# Nanobody substitutions against a molybdenum-binding protein

The target is the HTH domain of a molybdenum-binding protein from Desulfovibrionaceae.

Target sequence: MKQERFKLRLKLWIDADGENAFGPGSAALLKGVEETGSLAGAARALGMSYRAAWGRVRKIEARLGEAVLRKRGGNKAGYELTARGHAMLVAYEALFEEMDTLAQARFQELFASPESAGRVRDE

Starting nanobody, numbered sequentially along the chain: QVQLVESGGGLVQAGDSLRLSCAASGRIFSIYKFGWFRQAPGKERERVASISWYSGRTDYADSVKGRFTISRDNAKRTLYLQMNTLKPEDTAVYYCAAADFNNNYYWGQGTQVTVSS

Modelled complex:
Amino acid sequence: MKQERFKLRLKLWIDADGENAFGPGSAALLKGVEETGSLAGAARALGMSYRAAWGRVRKIEARLGEAVLRKRGGNKAGYELTARGHAMLVAYEALFEEMDTLAQARFQELFASPESAGRVRDE
Amino acid sequence: QVQLVESGGGLVQAGDSLRLSCAASGRIFSIYKFGWFRQAPGKERERVASISWYSGRTDYADSVKGRFTISRDNAKRTLYLQMNTLKPEDTAVYYCAAADFNNNYYWGQGTQVTVSS
């Protein structure tokens, strides 16, 4: 891949009733819960207040009509993703990857002409 | 934010195997895909292999299919490239890369792989 003067950036989020319901921030937060075992740990790693993190989770759950986090069972503390929460991450990843692949290919096709694409290699 | 450090490069003979490692640190929670790229002198950087975080779906350049395997160990935050049946044409600087959901790309400094006849 050449170093391009112009780069396509893709932002992908899902609205519900005109408001952002799920996007890059939500995906990162849910990934953080899965990786750290807690919402507090995820929030800290992402530079969010605990209150803001819960607000985001509540919005996601309200839009879905079902939980995306649950308390860990047994003697364990913290939270984990529900099956629905994990499925949301898998679906969002797939959608983003597919759309980005298409967008990058179309960007190269539509902007690859010598006058618009800057396809000169090196330096 | 995201730092990637490659290791495992070196000089080997044609037919040998080599395993590259990439340690990832920082704010990796935004990352959805990792990959290996390579650049030979005078050539453009090319994708060698990629792996999606959740699906585990892999993709390979045709020139390395069947010989190279990408994998990850999430507990160690480490990405691997197993390179078998190496050829002189595989000689390049190999780069670890990561992509996030905002289309930011993060690159390591690279590790040299040299395959002699």

All structures here, and all verdicts on whether a change strengthens, weakens or maintains binding, come from computation rather than measurement.

## Binder loops facing the target's Glu97 and Asp100

Variant 1 makes Y32R, K33R, N103G and N104D in the starting design, our initial reference. The binder's Tyr32 rests against target Glu93, Phe96 and Glu97, and its Lys33 pairs with Glu97. Its Asn103 hydrogen-bonds to target Asp100 and the Leu10 backbone, and its Asn104 to Arg9. The set is predicted to be neutral, so the reference stands. Binder Arg32, Arg33 and Asp104 form salt bridges with Asp100, Glu97 and Arg9, respectively. However, Gly103 gives up the asparagine's bonds and binder Tyr54 loses its bond to Glu34, so gains and losses may cancel.

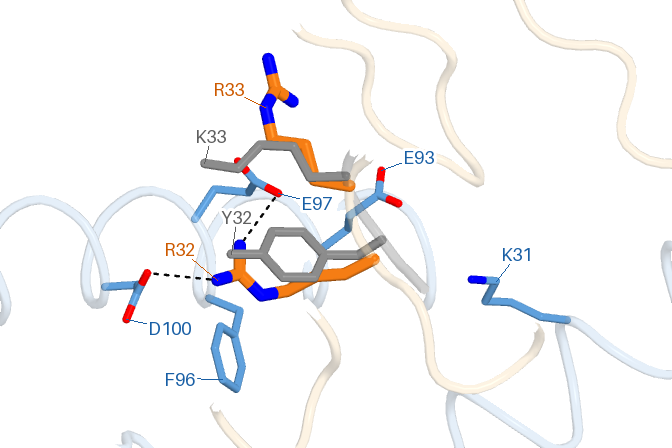
Y32R and K33R near target Phe96, Glu97 and Asp100, with old side chains gray, new ones orange and target residues blue. Throughout, dashed lines are the polar contacts of just the one model drawn; the text follows the consensus of the predictions, so the two can differ.

Variant 2 combines F29S, S30T, W53Y and F101Y. In the binder, Phe29 spreads over target Gly32, Glu35, Thr36, Ala45 and Leu46, Ser30 grazes Ala28 and Lys31, and Trp53 leans on Lys31. Binder Phe101 sits among Pro24, Ala27, Tyr92, Glu93 and Phe96. The result is a predicted gain, and this becomes the reference. Ser29 hydrogen-bonds to the target's Ala28 backbone, Thr30 contacts Ala28, Tyr53 bonds to Glu35, and Tyr101 keeps most of the ring's nonpolar neighbors. Binder Arg77 also pairs with Glu35. The added polar contacts may outweigh the loss of Phe29's packing, though no single substitution can be credited.

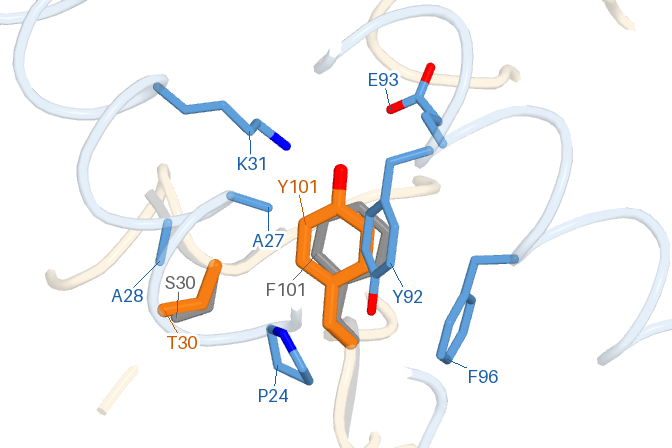
F101Y and S30T with target Pro24, Ala27, Ala28, Tyr92 and Phe96.

Variant 3 introduces K33R and Y105D. In this reference, binder Lys33 only brushes target Glu97, as Tyr105 does Asp100. The pair is predicted to be advantageous and is carried forward. Arg33 forms a salt bridge with Glu97, and Asp105 forms one with target Lys7. Each replaces a marginal contact with complementary charge, which plausibly explains the gain.

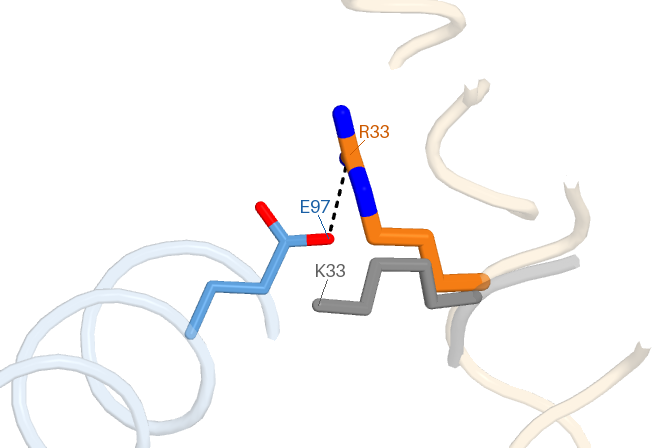
K33R beside target Glu97.

Variant 4 brings together Y32R, S55G, R57I and N103G. Binder Tyr32 lies against target Phe96 and Glu97 and bonds to Asp100, Ser55 bonds to Glu93, and Arg57 pairs with Glu97. Binder Asn103 bonds to Asp100 and the backbones of Lys7 and Leu10. These changes are predicted to be beneficial, giving a new reference. Arg32 stays against Phe96 while bridging Glu97 and Asp100, a suitable job for a long side chain with a broad, positive tip. Ile57 rests on Glu97, Gly103 keeps the Lys7 backbone bond, and binder Ser52 bonds to Glu93 as Gly55 lets go. Y32R and N103G were also in the neutral variant 1, so their value may depend on their company.

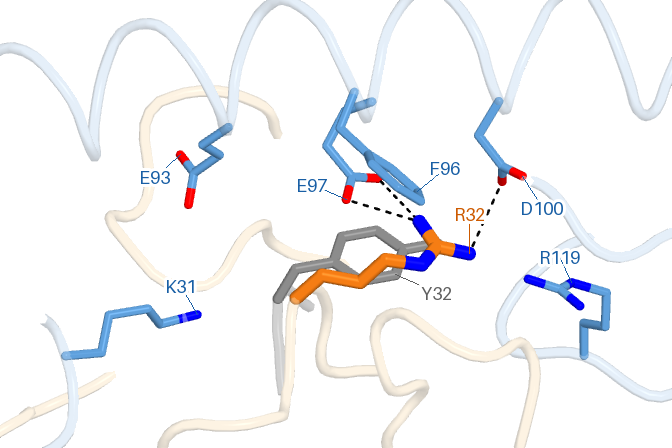
Y32R with target Phe96, Glu97 and Asp100.

## CDR1 and CDR2 across the target helices

Variant 5 carries I31Q, R32S, Y54Q and G55N. Binder Ile31 makes a backbone hydrogen bond to target Lys31, Arg32 bridges Glu97 and Asp100, and Gly55 skims Glu93. Binder Tyr54 nestles among Lys31, Glu34, His86, Leu89, Val90 and Glu93, bonding to Glu34. A large loss is predicted. The nanobody shifts, Gln31 has no stable partner, and Ser32 retains only Phe96. Gln54 moves to Glu93 and Glu97, and Asn55 bonds to Glu97 through backbone. These polar contacts apparently cannot replace the tyrosine's packing and the salt bridges lost from both Arg32 and Arg33.

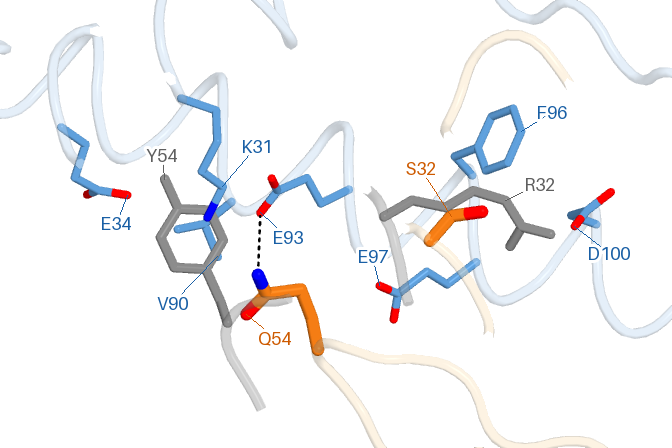
Y54Q and R32S with target Glu34, Val90, Glu93, Glu97 and Asp100.

## The two flanks, by target Ala28 and Arg9

Variant 6 makes T30I, I31L, G103Q and N104D. Binder Thr30 lies at the fringe of target Ala28 and Leu46, and Asn104 at the fringe of Lys7. Binder Ile31 and Gly103 make backbone bonds to Lys31 and Lys7, respectively. The changes are predicted to be tolerated, with no advantage, and the reference is kept. Ile30 remains peripheral and both backbone bonds survive, as they can when side chains change. Gln103 adds a bond to the target's Leu10 backbone and Asp104 pairs with Arg9, while binder Arg27 loses contact with Leu46. Extra contacts on this flank seem to offer little.

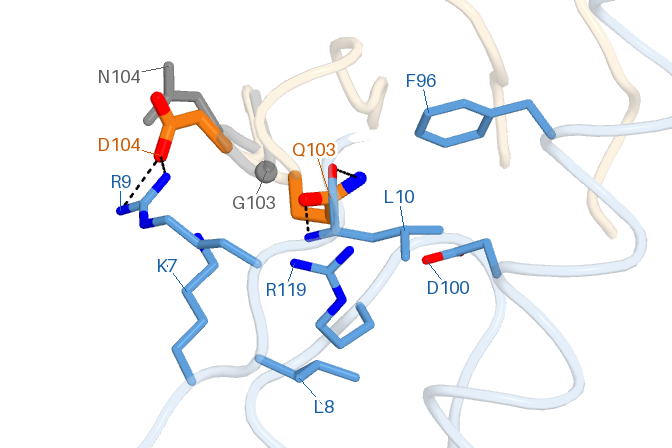
G103Q and N104D with target Lys7, Arg9 and Leu10.

## The center, around target Phe96 and Glu97

Variant 7 consists of S29D, R33F, A97K and Y101F. Binder Ser29 bonds to the target's Ala28 backbone, Arg33 pairs with Glu97, and Ala97 has no lasting contact. Binder Tyr101 fills the patch of Pro24, Ala27, Tyr92 and Phe96 and bonds to Lys31. The combination is predicted to be severely damaging. No reliable binding arrangement emerges, so the new contacts are unknown. Phenylalanine occupied position 101 in the starting design, making the other changes likelier causes, including the removal of Arg33's charge.

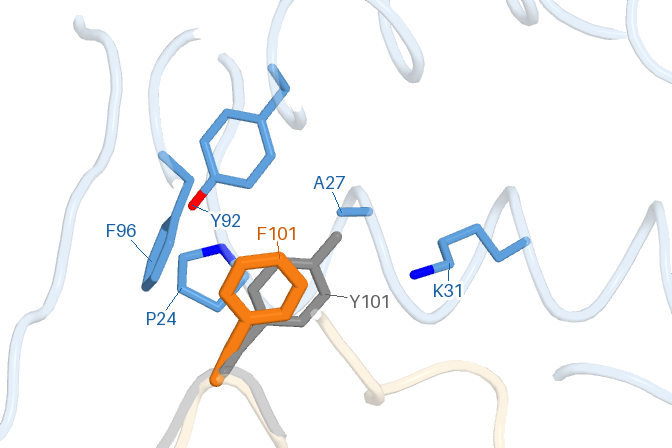
Y101F, overlaid on the reference pose, with target Pro24, Ala27, Lys31, Tyr92 and Phe96.

Variant 8 pairs R32I with G55R, replacing the binder arginine that bridges target Glu97 and Asp100 and the glycine next to Glu93. The prediction is strongly deleterious. Ile32 still touches Phe96 but cannot form salt bridges. Arg55 reaches target Ala94 and pairs with Glu97, while binder Ser52 loses its Glu93 bond and Ile57 leaves Glu97. Net charge is unchanged, suggesting that the placement of the arginine matters.

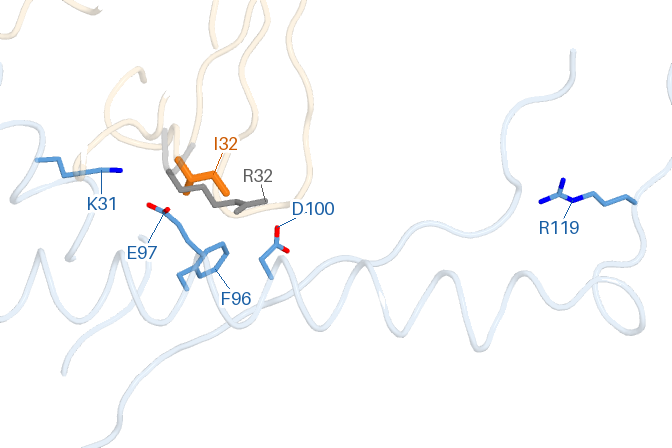
R32I with target Phe96, Glu97 and Asp100.

Variant 9 has S50D, A98E, Y101A and N102M. Binder Ser50 and Ala98 make no consistent target contact, Tyr101 covers the patch by Tyr92 and Phe96, and Asn102 has a backbone bond to Arg9. Here a large loss is predicted, and the complex cannot be modelled with confidence. Alanine would leave the nonpolar patch uncovered, and the new acids could disturb the nanobody's loops, but these effects cannot be separated.

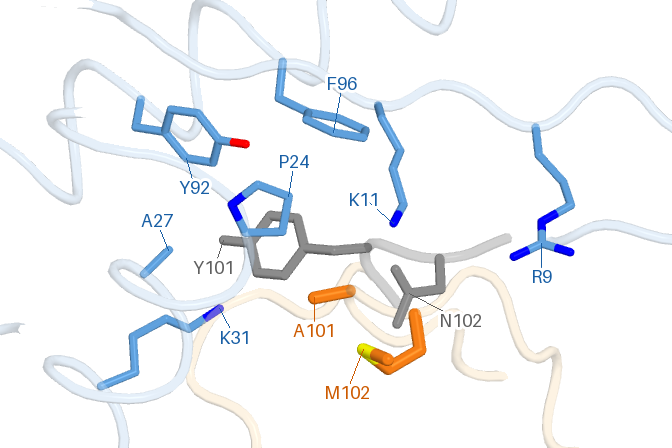
Y101A and N102M, overlaid on the reference pose, with target Arg9, Pro24, Tyr92 and Phe96.

Variant 10 applies S29F, R32Y, Y54R and Y101F. Binder Ser29 contacts target Ala28 and Lys31, Arg32 pairs with Glu97 and Asp100, Tyr54 lies between Glu34 and Val90, and Tyr101 covers the Tyr92 patch. This set is predicted to be deleterious. The nanobody repositions, with Phe29 making a backbone bond to Glu35 and Tyr32 finding no steady partner. Arg54 pairs with Glu34 and Glu93 but comes close to the like-charged Lys31. Phe101 still occupies its patch, so the cost more likely lies in the other changes.

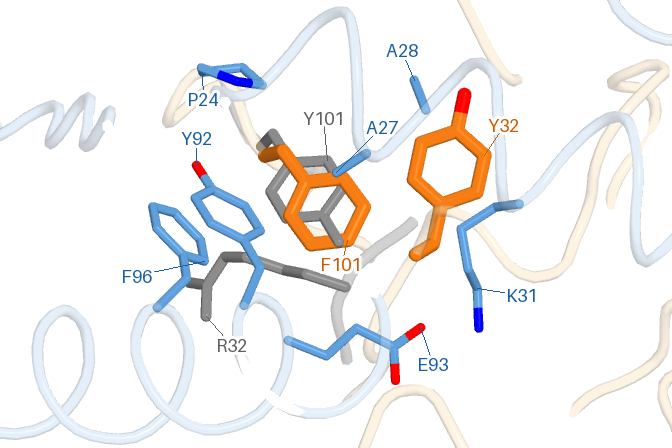
Y101F and R32Y with target Pro24, Ala27, Tyr92 and Phe96.

## CDR1 from target Ala45 to Asp100, with the neighboring loops

Variant 11 contains R27H, S29I, R33H and Y101M. Binder Arg27 bonds to the target's Ala45 backbone and lies against Leu46, Ser29 bonds to Ala28, Arg33 pairs with Glu97, and Tyr101 sits by Tyr92. The changes are predicted to be highly damaging, leaving no dependable model of the complex. Histidine is shorter than arginine and mostly uncharged, and methionine lacks a flat ring, so several contacts may weaken together.

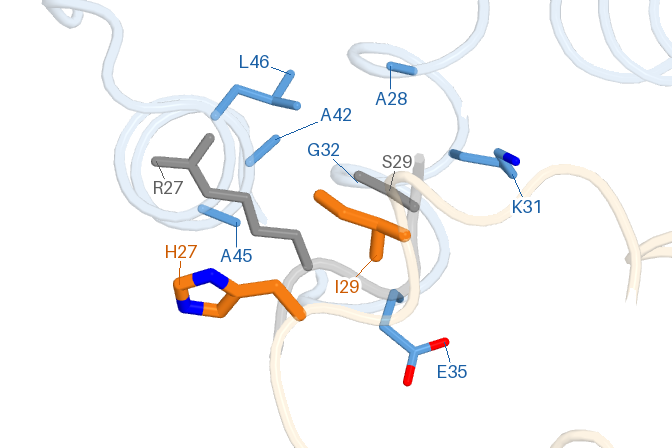
S29I and R27H with target Ala28, Lys31, Ala45 and Leu46.

Variant 12 restores starting residues through R32Y, R33K, Y53W and D105Y. The binder's Arg32 and Arg33 engage the target's Glu97/Asp100 pair, Tyr53 bonds to Glu35, and Asp105 pairs with Lys7. A large predicted loss follows, with no trustworthy placement of the nanobody. Losing those polar links may contribute, but the starting design docked with all the restored residues, so contacts alone do not explain the severity.

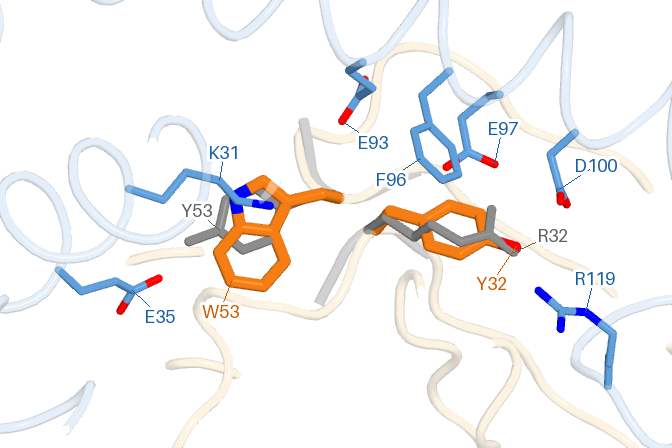
R32Y and Y53W, overlaid on the reference pose, with target Lys31, Glu35, Glu97 and Asp100.

Variant 13 makes S29E, S50V, Y101M and D105L. Binder Ser29 sits against target Ala28 and Lys31, Ser50 has no stable partner, Tyr101 covers the nonpolar patch, and Asp105 pairs with Lys7. The outcome is predicted to be strongly deleterious, and the binding geometry is unresolved. Removing both the ring and the Lys7 charge pair is a plausible cause, and Glu29 might also be repelled by target Glu35.

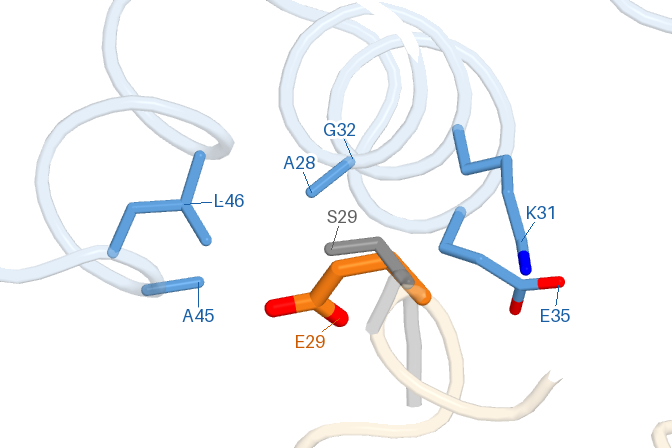
S29E with target Ala28, Lys31 and Glu35.

Variant 14 combines R27D, S29D, Y54N and N102D. Binder Arg27, Ser29 and Asn102 hydrogen-bond with target Ala45, Ala28 and Arg9, respectively, while Tyr54 fills the site by Glu34, Leu89 and Val90. Predicted binding suffers heavily, and no convincing complex forms. Asparagine is probably too small for the tyrosine's site, and the added aspartates may be unwelcome on a largely acidic surface.

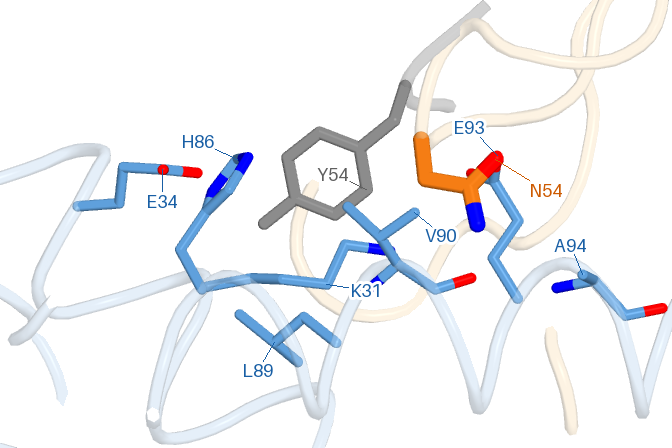
Y54N, overlaid on the reference pose, with target Glu34, His86, Leu89 and Val90.

Variant 15 introduces S29E, T30K, G35V and Y54N. Binder Ser29 bonds to target Ala28, Thr30 grazes Ala28 and Leu46, Gly35 has no regular target contact, and Tyr54 lies against Leu89 and Val90. This too is predicted to be severely damaging, without a credible docked structure. As in variant 14, an acid at 29 accompanies loss of the ring at 54, so neither is isolated. Val35 could also crowd the nanobody's own structure.

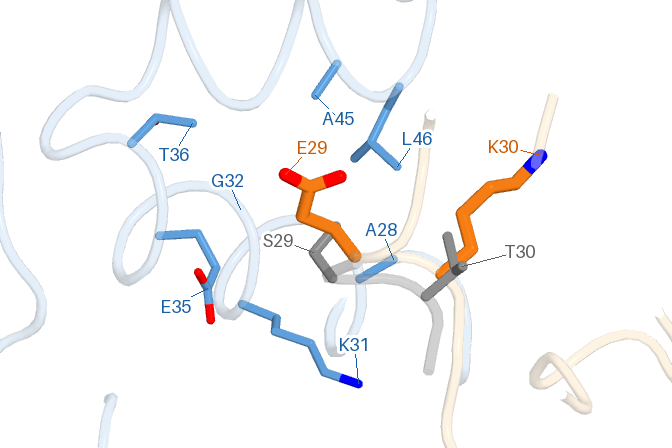
S29E and T30K with target Ala28, Lys31, Glu35 and Leu46.

## The target's Glu93 to Asp100 stretch and the adjoining patch

Variant 16 changes only the binder arginines that pair with target Glu97 and Asp100, through R32M and R33Q. The predicted loss is large. Met32 still contacts Phe96 and Gln33 hydrogen-bonds to Glu97, but the salt bridges disappear and binder Tyr101 loses touch with Phe96. Because both replacements are fairly long yet neutral, this is the clearest suggestion that positive charge matters here.

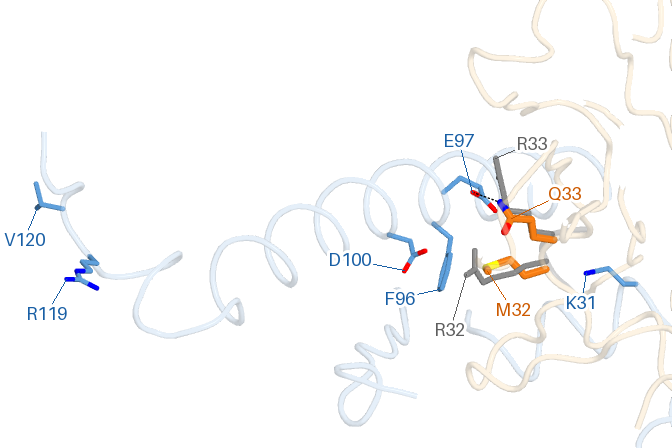
R32M and R33Q with target Phe96, Glu97 and Asp100.

Variant 17 makes S52P and G56S in CDR2, where binder Ser52 hydrogen-bonds to target Glu93 and Gly56 just reaches it. The pair is predicted to be very damaging. Pro52 lies against Glu97, and Ser56 has no persistent contact. Binder Tyr53 loses its backbone bond to Glu93 and Tyr54 leaves His86, although Tyr101 gains a Glu93 bond. Proline removes a hydroxyl, and both changes restrict the backbone, which probably distorts the loop that presents Tyr53 and Tyr54.

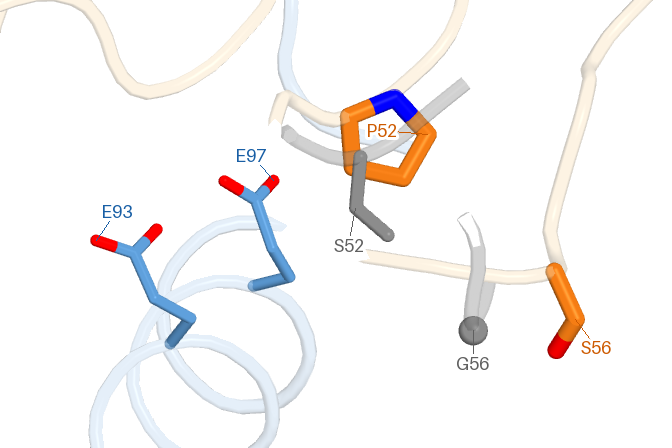
S52P and G56S with target Glu93 and Glu97.

Variant 18 carries S50T, Y101N, G103Y and N104S. Binder Ser50 makes no steady contact, Tyr101 covers the patch by target Tyr92 and Phe96, Gly103 has a backbone bond to Lys7, and Asn104 brushes Lys7. The result is a predicted loss. The nanobody shifts, Asn101 only skims Pro24 and Ala28, and neither Thr50 nor Ser104 engages the target. Tyr103 lies against Arg9 and bonds to Leu10 and Asp100, but a ring there apparently does not compensate for losing the one at 101.

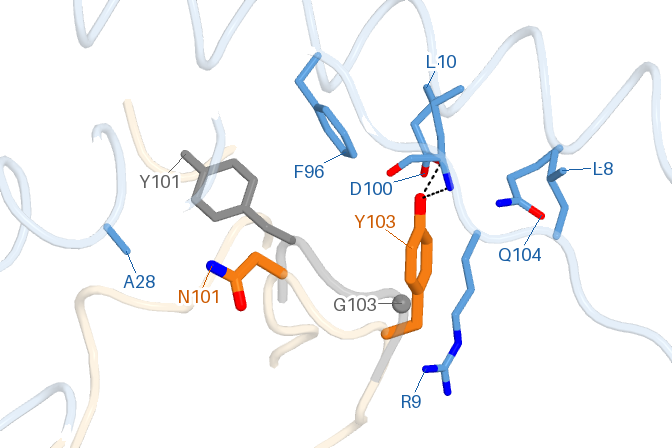
Y101N and G103Y with target Arg9, Leu10, Ala28, Phe96 and Asp100.

## The complete interface

The best design overall is variant 4, which includes the substitutions of variants 2 and 3. It is predicted to bind far better than the start, with a confidently modelled interface.

Final sequence: QVQLVESGGGLVQAGDSLRLSCAASGRISTIRRFGWFRQAPGKERERVASISYYGGITDYADSVKGRFTISRDNAKRTLYLQMNTLKPEDTAVYYCAAADYNGNDYWGQGTQVTVSS

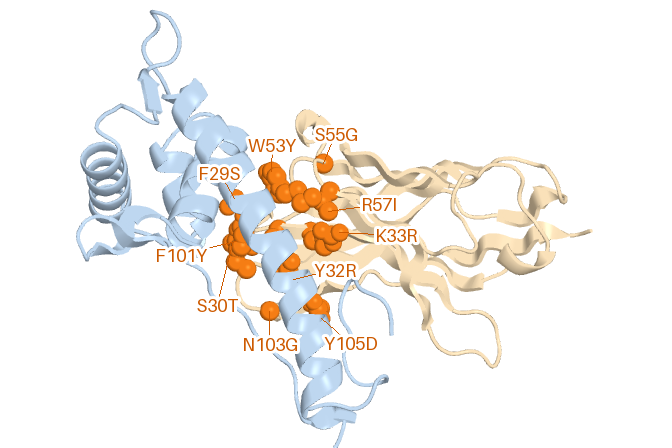
The final complex, with the target pale blue, the binder pale orange and side chains that differ from the start as orange spheres.

The predictions favor positive charge at binder positions 32 and 33, with arginines facing target Glu97 and Asp100. They also favor an aromatic ring at 101 over the Pro24, Ala27, Tyr92 and Phe96 patch, and tyrosine at 54, where it can lie against Leu89 and Val90 while bonding to Glu34.

Around this core, the favored binder has Ser52 bonding to Glu93, Tyr53 and framework Arg72 and Arg77 engaging Glu35, Asp105 pairing with Lys7, and Arg27 and a small, polar Ser29 holding the Ala45 and Ala28 backbones. Positions 30, 31, 103 and 104 appear more permissive.

Since substitutions always came in groups, the cautions are inferences. The predictions disfavor neutralizing 32 and 33, removing the ring at 54 or 101, placing an acid at 29, and constraining CDR2 with proline at 52 or by replacing its glycines.